Tuning an antibody against ubiquitin-related modifier 1

The target is ubiquitin-related modifier 1: MSITVDVEFSGGLELIMKDKVRQATVSLPATADGKPTTVRQVILYVRDNLVADKPQLFSTENTVRPGVLVMINDSDWEVEGENDYQVQDKDKVLFISTMHGG

The starting antibody Fv, its chains numbered sequentially and prefixed H: and L: (target residues take no prefix), is: VH: QITLKESGPTLVKPTQTLTLTCTFSGFSVSSKYVFVSWIRQPPGKALEWLASIPTETMKYNNPSLKSRLTVTKDTSKNQVVLTMTNMDPVDTATYYCARADLEDSPSATFEIWGQGTLVTVSS VL: DIQMTQSPSSLSTSVGDRVTITCRASQDIDSSVAWYQQKPGKAPKLLIYAADNLQSGVASRFSGSGSGTDFTFTISSLQPEDVATYFCQQGYDYPITFGQGTKLEIK

The predicted pose of the binder on its target:
């Protein structure tokens, strides 16, 4: 059982991604260790698989770097539960850096 | 034409709370690629960043002033409001609002500034 | 906090001269530097972003360069209207910080 999440990068984050992609589709299991997959797992997947350079500009150890905005289906992740938001199939997650290198 | 304008009191007594409003024309404050910041400049001194508010709920405050600052967006009025408590004469400065467009500029840069408003803190 | 140290603090030179102002960051900030012009009683005006990109509508005599910790702002041929104070700004990490400024005058 897997879910598909569309991720987007803006504010210069695309510059540190593999092939400088602005968009990618991520396939994840619907559950991990018996628990629903959350946006935290999407963040860690992006860090480990899509970032080509300077991962500290995207993430800390277990979440996005301070100054990276997270929008889930055009809604601020703060109102959706932040890292604990349970991702749904075909969700769109937009990462926007407010602070980054050029 | 896109413009920003600061408004509020120009004279505040020590210990009072300052409230400044930044009003936008020519774009919506609710745009997800555009965020607004407050920056001040004491007379003859360097610019000091105070706060940024990219969304109604996400806010970044200067840690040196964190407990004194509140910043909010009012999308119905196309405004951002700064509140700063316990004013002191050292807070005398010109206060600016400025915007950064995150889609067209890969770093946080302020391409459009308000004219600024001088706030004097004196008894 | 990332400190931006600007040099020189003031500069007096002649129309037509090349002007160079430097800014040093206290840590590697990649290319996350902007340069602003500020005239007395006015708000700053963005000239250069991301170290070396000229802002739309800004005269081509203005330029920037550098990466890492050392950044340079240049006016290729000083004009009378360029009398102002110039600031660098880092956009790498919060809190956002500015250089202390360089006051440029014509002798």
């Amino acid at each position: 059982m897997s879910i598909t999440v569309d991720v987007e990068f803006s504010g210069g984050l695309e510059l540190i991604m593999k092939d400088k992609v602005r968009q990618a589709t991520v396939s994840l299991p619907a559950t991990a260790d018996g628990k629903p997959t959350t946006v935290r797992q999407v963040i860690l997947y992006v860090r480990d698989n899509l970032v080509a350079d300077k991962p500290q500009l995207f993430s800390t150890e277990n979440t996005v770097r301070p100054g990276v905005l997270v929008m889930i289906n055009d809604s601020d992740w703060e109102v959706e539960g932040e890292n604990d938001y349970q991702v749904q199939d075909k969700d769109k997650v937009l990462f926007i850096s407010t602070m980054h290198g050029g | 034409q896109i413009t920003l304008k600061e408004s509020g009191p120009t004279l505040v007594k020590p210990t009072q709370t300052l409230t400044l409003t930044c009003t936008f024309s020519g774009f919506s404050v609710s745009s997800k690629y555009v965020f607004v910041s407050w920056i001040r400049q004491p007379p003859g001194k360097a610019l000091e960043w105070l706060a940024s508010i990219p969304t109604e709920t996400m806010k970044y405050n200067n840690p040196s002033l964190k407990s004194r600052l509140t910043v909010t967006k009012d999308t119905s009025k196309n405004q951002v409001v700064l509140t700063m408590t316990n004013m002191d004469p050292v807070d005398t400065a010109t206060y600016y609002c400025a915007r950064a467009d995150l889609e067209d500029s890969p770093s946080a840069t302020f391409e459009i500034w308000g004219q600024g408003t001088l706030v004097t803190v004196s008894s | 906090d990332i400190q931006m140290t600007q040099s020189p603090s003031s500069l007096s030179t002649s129309v037509g001269d090349r002007v160079t102002i430097t800014c040093r960051a206290s840590q590697d900030i990649d290319s996350s530097v902007a340069w602003y012009q500020q005239k007395p009683g006015k708000a700053p005006k963005l000239l250069i972003y991301a170290a070396d990109n000229l802002q739309s509508g800004v005269a081509s005599r203005f330029s920037g360069s550098g990466s890492g910790t050392d950044f340079t702002f240049t006016i290729s041929s000083l004009q009378p209207e360029d009398v102002a104070t110039y600031f660098c700004q880092q956009g790498y990490d919060y809190p956002i910080t500015f250089g202390q400024g360089t006051k440029l005058e014509i002798k």

Every verdict on binding, like every structure here, comes from prediction rather than measurement.

1. Changing H:serine 107 to glycine gives a design that outperforms the start in silico and is kept. In CDR-H3, the serine only grazed His100, whereas the glycine forms backbone-to-backbone hydrogen bonds with Gly11 and Met99. Shedding the side chain plausibly lets the loop settle closer to the target.

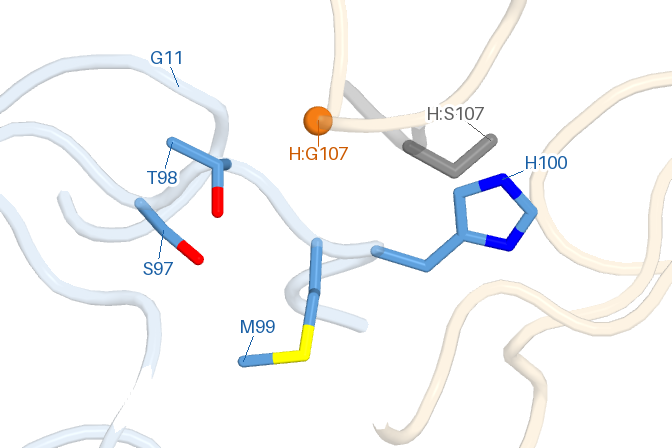
H:serine 107 to glycine near Gly11, Met99 and His100, with the old side chain gray, the new residue orange and target residues blue. Throughout, dashed lines are the polar contacts of just the one model drawn; the text follows the consensus of the predictions, so the two can differ.

2. With H:glutamate 103 to tyrosine, the antibody outperforms the best design so far in silico, and the substitution stays. This CDR-H3 position retains its backbone hydrogen bond to Arg22 and now also packs against it. Aromatic rings pair well with arginine's flat, charged tip, which may explain the gain.

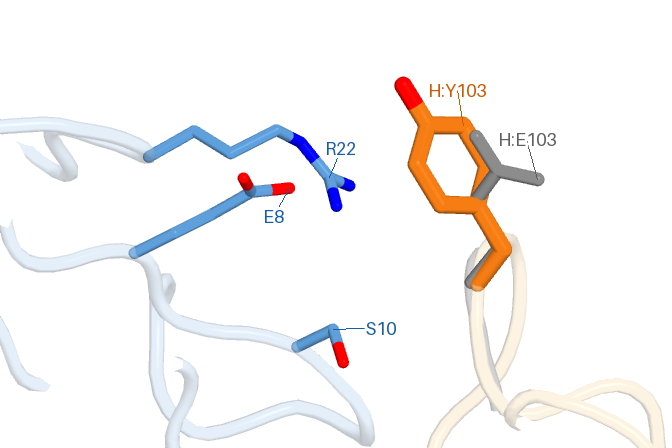
H:glutamate 103 to tyrosine, beside Glu8, Ser10 and Arg22.

3. Together, H:serine 105 to tyrosine and L:serine 32 to alanine outperform the best design so far in silico, and both carry forward. H:Tyr105 only skims Gly11 and Gly12, as the serine did. In CDR-L1, L:Ala32 gives up a hydrogen bond to His100 but still rests against it, while H:Leu102 gains packing with Gly11. Neither substitution can claim the credit alone.

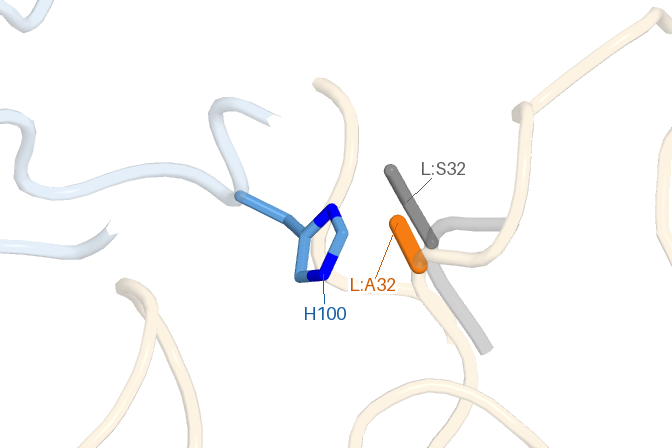
L:serine 32 to alanine, next to His100.

4. Swapping L:serine 31 to aspartate roughly matches the best design so far in silico and is not adopted. A glancing contact between CDR-L1 and His100 becomes a hydrogen bond, but H:Leu102 loses its packing with Gly11. The two effects may cancel.

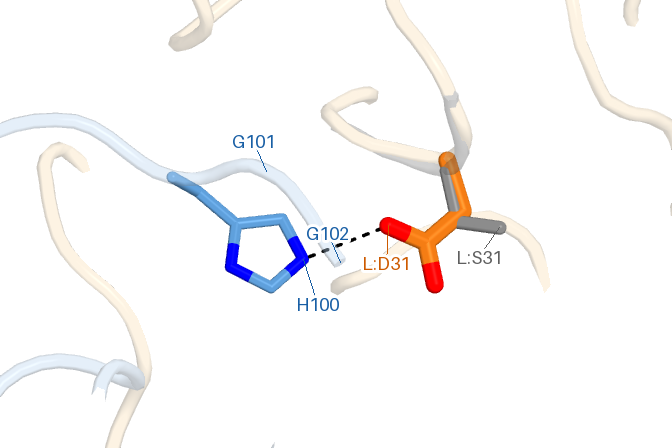
L:serine 31 to aspartate, with His100, Gly101 and Gly102.

5. A design pairing H:proline 54 to leucine with H:methionine 58 to phenylalanine outperforms the best design so far in silico and replaces it. Both sit in CDR-H2. H:Leu54 keeps proline's contact with Leu69 but drops Thr98. Where methionine met only Leu69, H:Phe58 covers Gly67, Val68, Leu69 and Thr98. Nearby, H:Tyr60 gains a hydrogen bond to the Gly67 backbone, and H:Thr55 loses one to Asp76. Broader nonpolar coverage probably helps, though the two contributions cannot be separated.

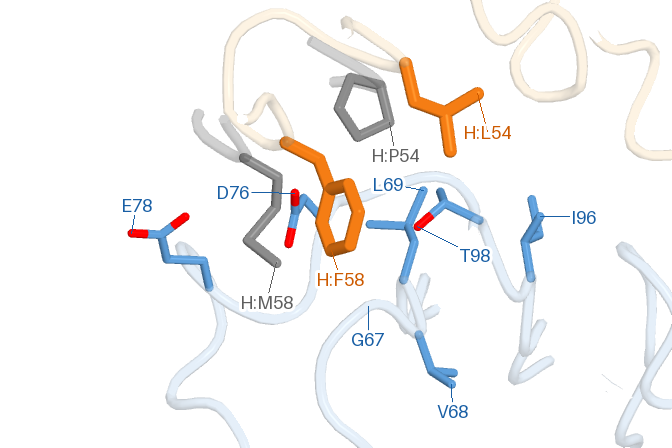
H:proline 54 to leucine and H:methionine 58 to phenylalanine, around Gly67, Val68, Leu69 and Thr98.

6. Taking H:leucine 102 to histidine underperforms the best design so far by a wide margin in silico and is discarded. The leucine, in CDR-H3, shares a backbone hydrogen bond with Gly11 and nestles against Gly11, Ile96 and Thr98. With histidine, the antibody cannot be placed reliably, suggesting that a polar ring fits this spot poorly.

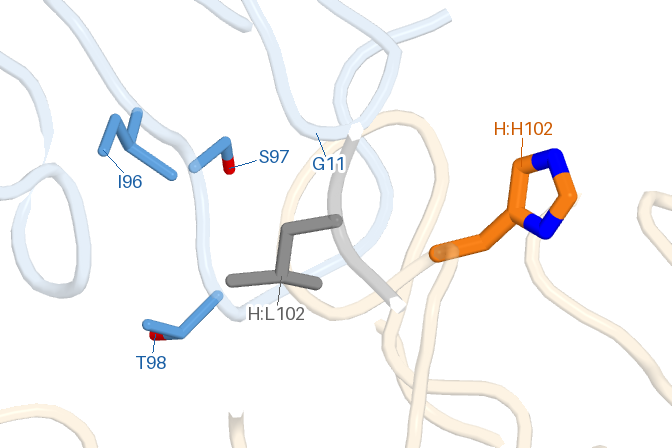
H:leucine 102 to histidine, laid onto the earlier design's pose near Gly11, Ile96 and Thr98.

7. Combining H:leucine 102 to phenylalanine with L:aspartate 30 to threonine greatly underperforms in silico, so neither stays. No dependable pose emerges. Phenylalanine may be too bulky for leucine's place, and threonine cannot reproduce the salt bridge from L:Asp30, in CDR-L1, to Lys54. Either could be responsible.

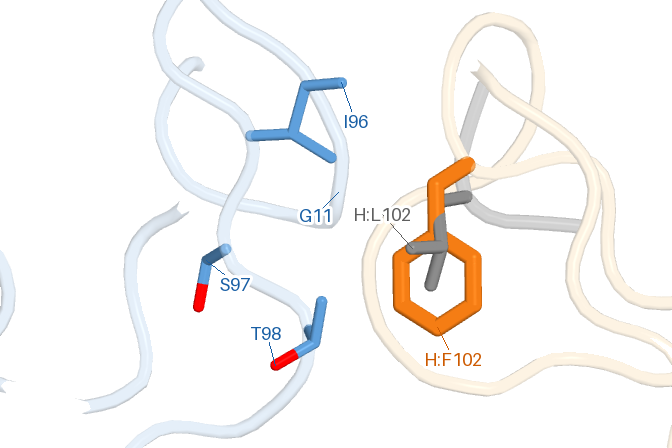
H:leucine 102 to phenylalanine, with Gly11, Ile96 and Thr98.

8. The design with H:threonine 55 to glutamate and L:glycine 91 to glutamate underperforms the best design so far in silico and is dropped. H:Glu55 remains on the fringe, brushing Leu69. In CDR-L3, L:Glu91 preserves the backbone hydrogen bond with His100 and adds packing there, but H:Ala108 loses its hold on Met99. That loss or the added negative charge could be the cost.

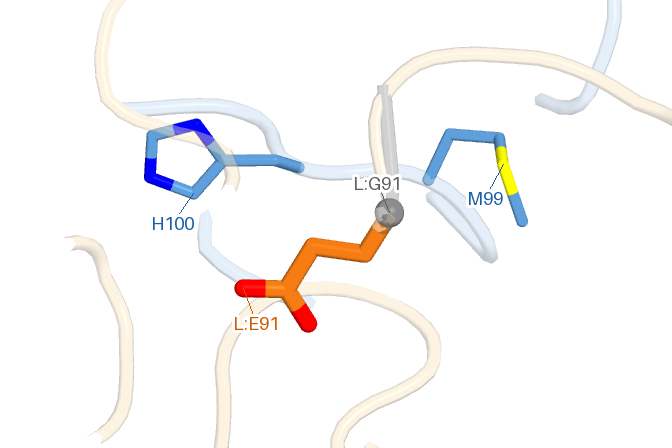
L:glycine 91 to glutamate, beside Met99 and His100.

9. In silico, H:leucine 54 to aspartate heavily underperforms the best design so far, and leucine remains. The old side chain lies against Leu69, while the new design has no trustworthy pose. A likely reason is the penalty for stripping water from a charge beside a nonpolar residue.

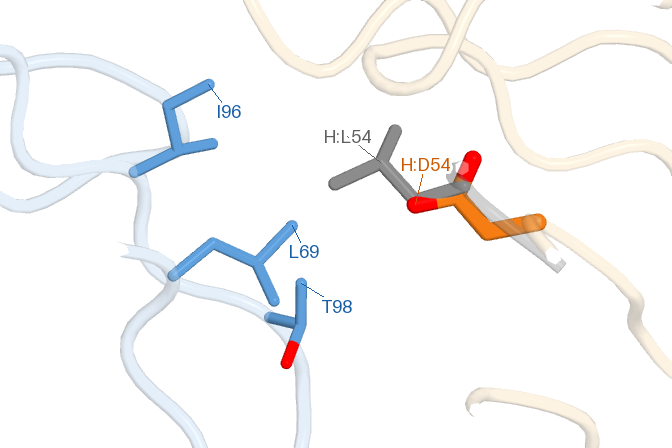
H:leucine 54 to aspartate, near Leu69, Ile96 and Thr98.

10. Changing H:glycine 107 to threonine underperforms in silico and is set aside. Threonine leans on His100 but forfeits glycine's backbone hydrogen bond with Gly11. Elsewhere, H:Tyr60 loses its bond to Gly67 and H:Lys32 its packing with Met71. New contacts, including those from L:Asp30 to His100, apparently fail to compensate.

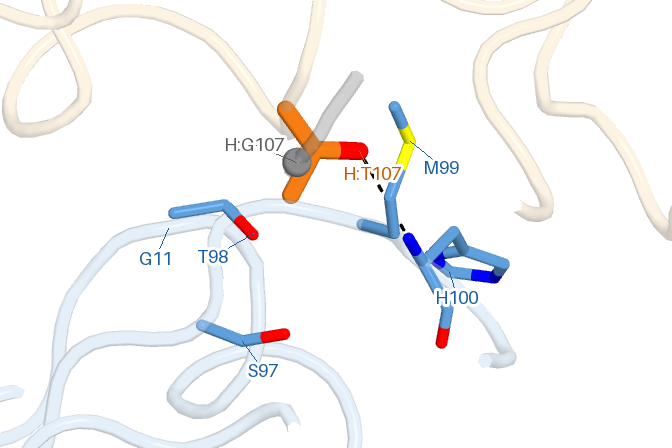
H:glycine 107 to threonine, with Gly11, Met99 and His100.

11. With H:phenylalanine 35 to methionine, the antibody runs about level with the best design so far in silico, so phenylalanine stays. Either side chain packs against Thr98 from CDR-H1, which suggests that this contact does not need an aromatic ring.

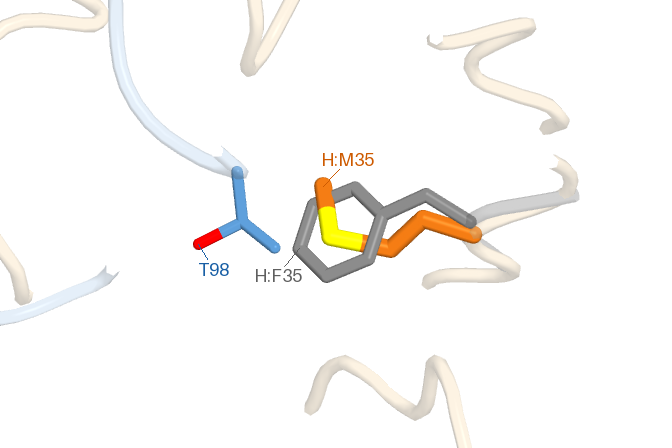
H:phenylalanine 35 to methionine, next to Thr98.

12. The substitution of H:tyrosine 105 to histidine underperforms in silico and is not kept. Both rings make only faint contact with Gly11 and Gly12. H:Lys32 does lose its packing with Met71, but the local contacts do not explain the preference for tyrosine.

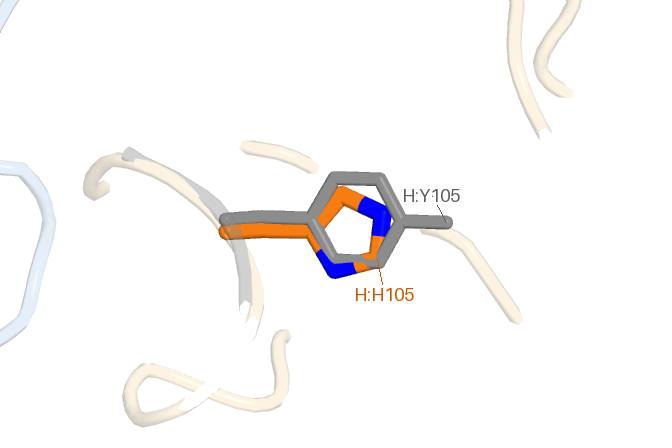
H:tyrosine 105 to histidine, with no target residue close enough to draw.

13. A design carrying H:leucine 102 to glutamine and H:tyrosine 103 to glutamine underperforms severely in silico and is rejected. Its position on the target is uncertain. Polar amides replace both the leucine against Ile96 and Thr98 and the ring against Arg22, so lost packing at either site is a plausible cause.

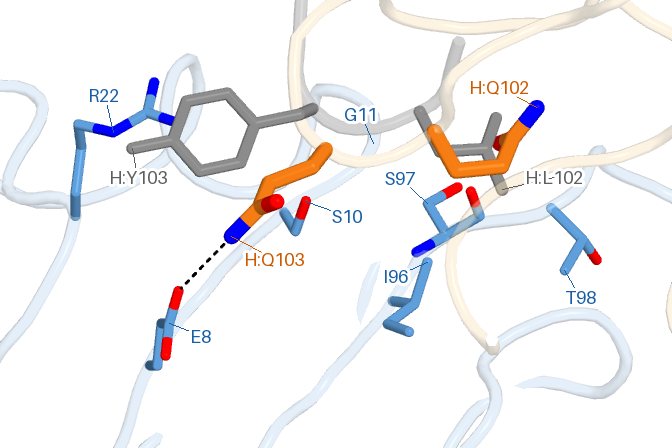
H:leucine 102 to glutamine and H:tyrosine 103 to glutamine, near Gly11, Arg22, Ile96 and Thr98.

14. Together, H:tyrosine 60 to arginine and H:glycine 107 to aspartate roughly tie the best design so far in silico, and neither is adopted. H:Arg60 hydrogen bonds to the backbone of Pro66 instead of Gly67. H:Asp107 exchanges the Gly11 backbone bond for packing and a hydrogen bond with His100. Glycine is therefore not indispensable: aspartate's new bond, or the accompanying arginine, may compensate where threonine did not.

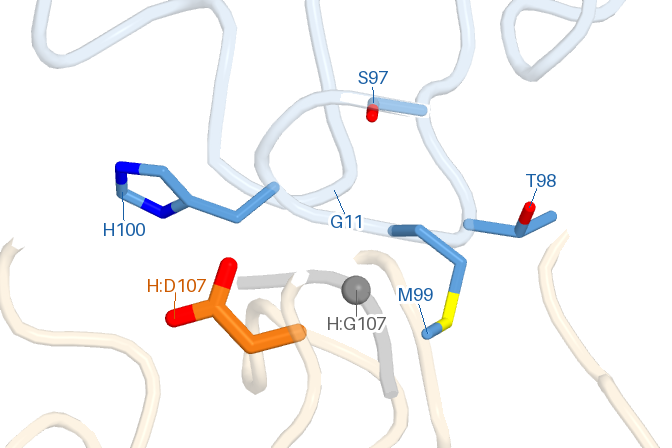
H:glycine 107 to aspartate, beside Gly11, Met99 and His100.

15. Pairing H:tyrosine 33 to arginine with H:leucine 54 to asparagine underperforms by a large margin in silico, and both are dropped. The complex cannot be modelled with confidence. In CDR-H1, H:Tyr33 had hydrogen bonded to Glu8 and lain against Ser10 and Ile96. Asparagine, like aspartate earlier, may be too polar for Leu69, but the blame cannot be apportioned.

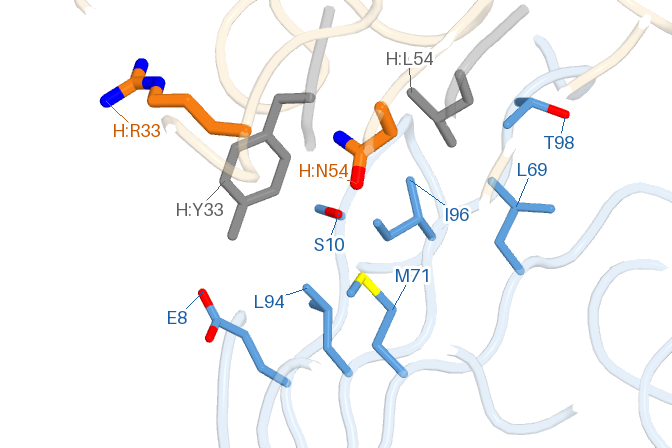
H:tyrosine 33 to arginine and H:leucine 54 to asparagine, with Glu8, Ser10, Leu69 and Ile96.

16. Making H:alanine 100 to valine alongside L:isoleucine 96 to valine changes little in silico, and the best design so far stands. Neither H:Ala100 nor H:Val100 touches the target consistently. In CDR-L3, the shorter L:Val96 scarcely reaches Met99, where isoleucine packed, with no evident net cost for the pair.

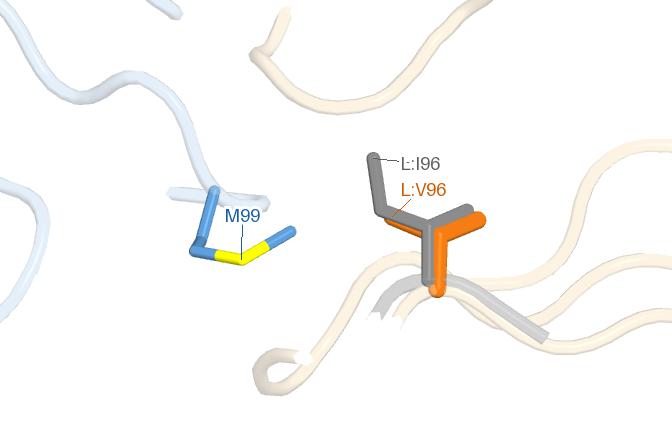
L:isoleucine 96 to valine, next to Met99.

17. With H:threonine 57 to arginine and H:alanine 108 to tryptophan, the design greatly underperforms in silico and is discarded. H:Arg57 turns a hydrogen bond to Asp76 into salt bridges with Asp76 and Glu78. H:Trp108 presses against Thr98 and Met99 but lacks alanine's backbone bond with Thr98. The pose also shifts, parting H:Tyr33 from Glu8 and Ser10, and H:Leu54 from Leu69. Either larger side chain may force the move, which seems to outweigh the new salt bridges.

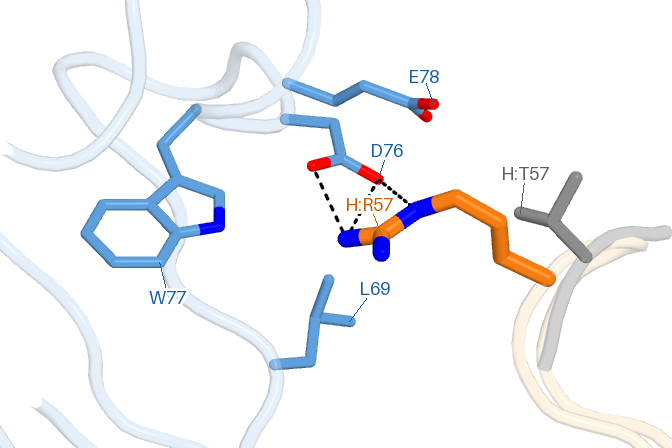
H:threonine 57 to arginine near Asp76 and Glu78, with the old binder laid onto the new pose.

The overall best is design 5, which far outperforms the start in silico and has a confidently predicted interface. It carries H:Leu54, H:Phe58, H:Tyr103, H:Tyr105, H:Gly107 and L:Ala32.

Its sequence is: VH: QITLKESGPTLVKPTQTLTLTCTFSGFSVSSKYVFVSWIRQPPGKALEWLASILTETFKYNNPSLKSRLTVTKDTSKNQVVLTMTNMDPVDTATYYCARADLYDYPGATFEIWGQGTLVTVSS VL: DIQMTQSPSSLSTSVGDRVTITCRASQDIDSAVAWYQQKPGKAPKLLIYAADNLQSGVASRFSGSGSGTDFTFTISSLQPEDVATYFCQQGYDYPITFGQGTKLEIK

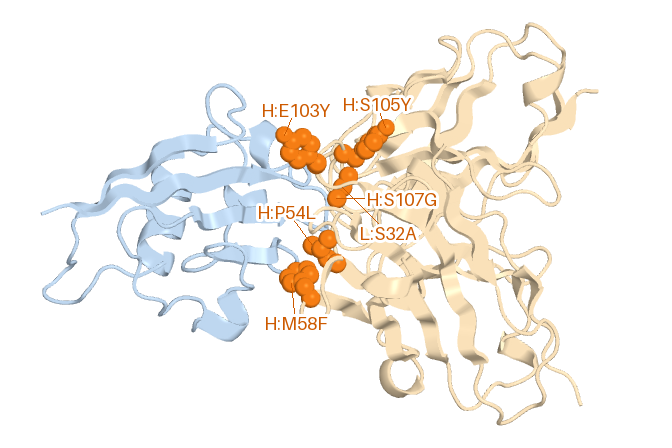
The whole final complex, with the target pale blue, the binder pale orange and side chains that differ from the start as orange spheres.

The predictions favor a binder that covers Leu69, Ile96 and Thr98 with nonpolar side chains: H:Leu54, H:Phe58, H:Leu102, and phenylalanine or methionine at H:35. They also favor a close-fitting CDR-H3, with small H:Gly107 and H:Ala108 making backbone bonds to Gly11 and Thr98, H:Tyr103 against Arg22, and tyrosine over histidine at H:105.

Polar contacts surround this core, linking H:Tyr33 to Glu8, H:Lys32 to Asp74, H:Thr57 to Asp76 and L:Asp30 to Lys54, though none was tested alone. Extra contacts with His100 bring no reliable predicted gain. The things to avoid are charge at H:54, replacements for H:Leu102, and added bulk that shifts the pose, even when it offers new salt bridges.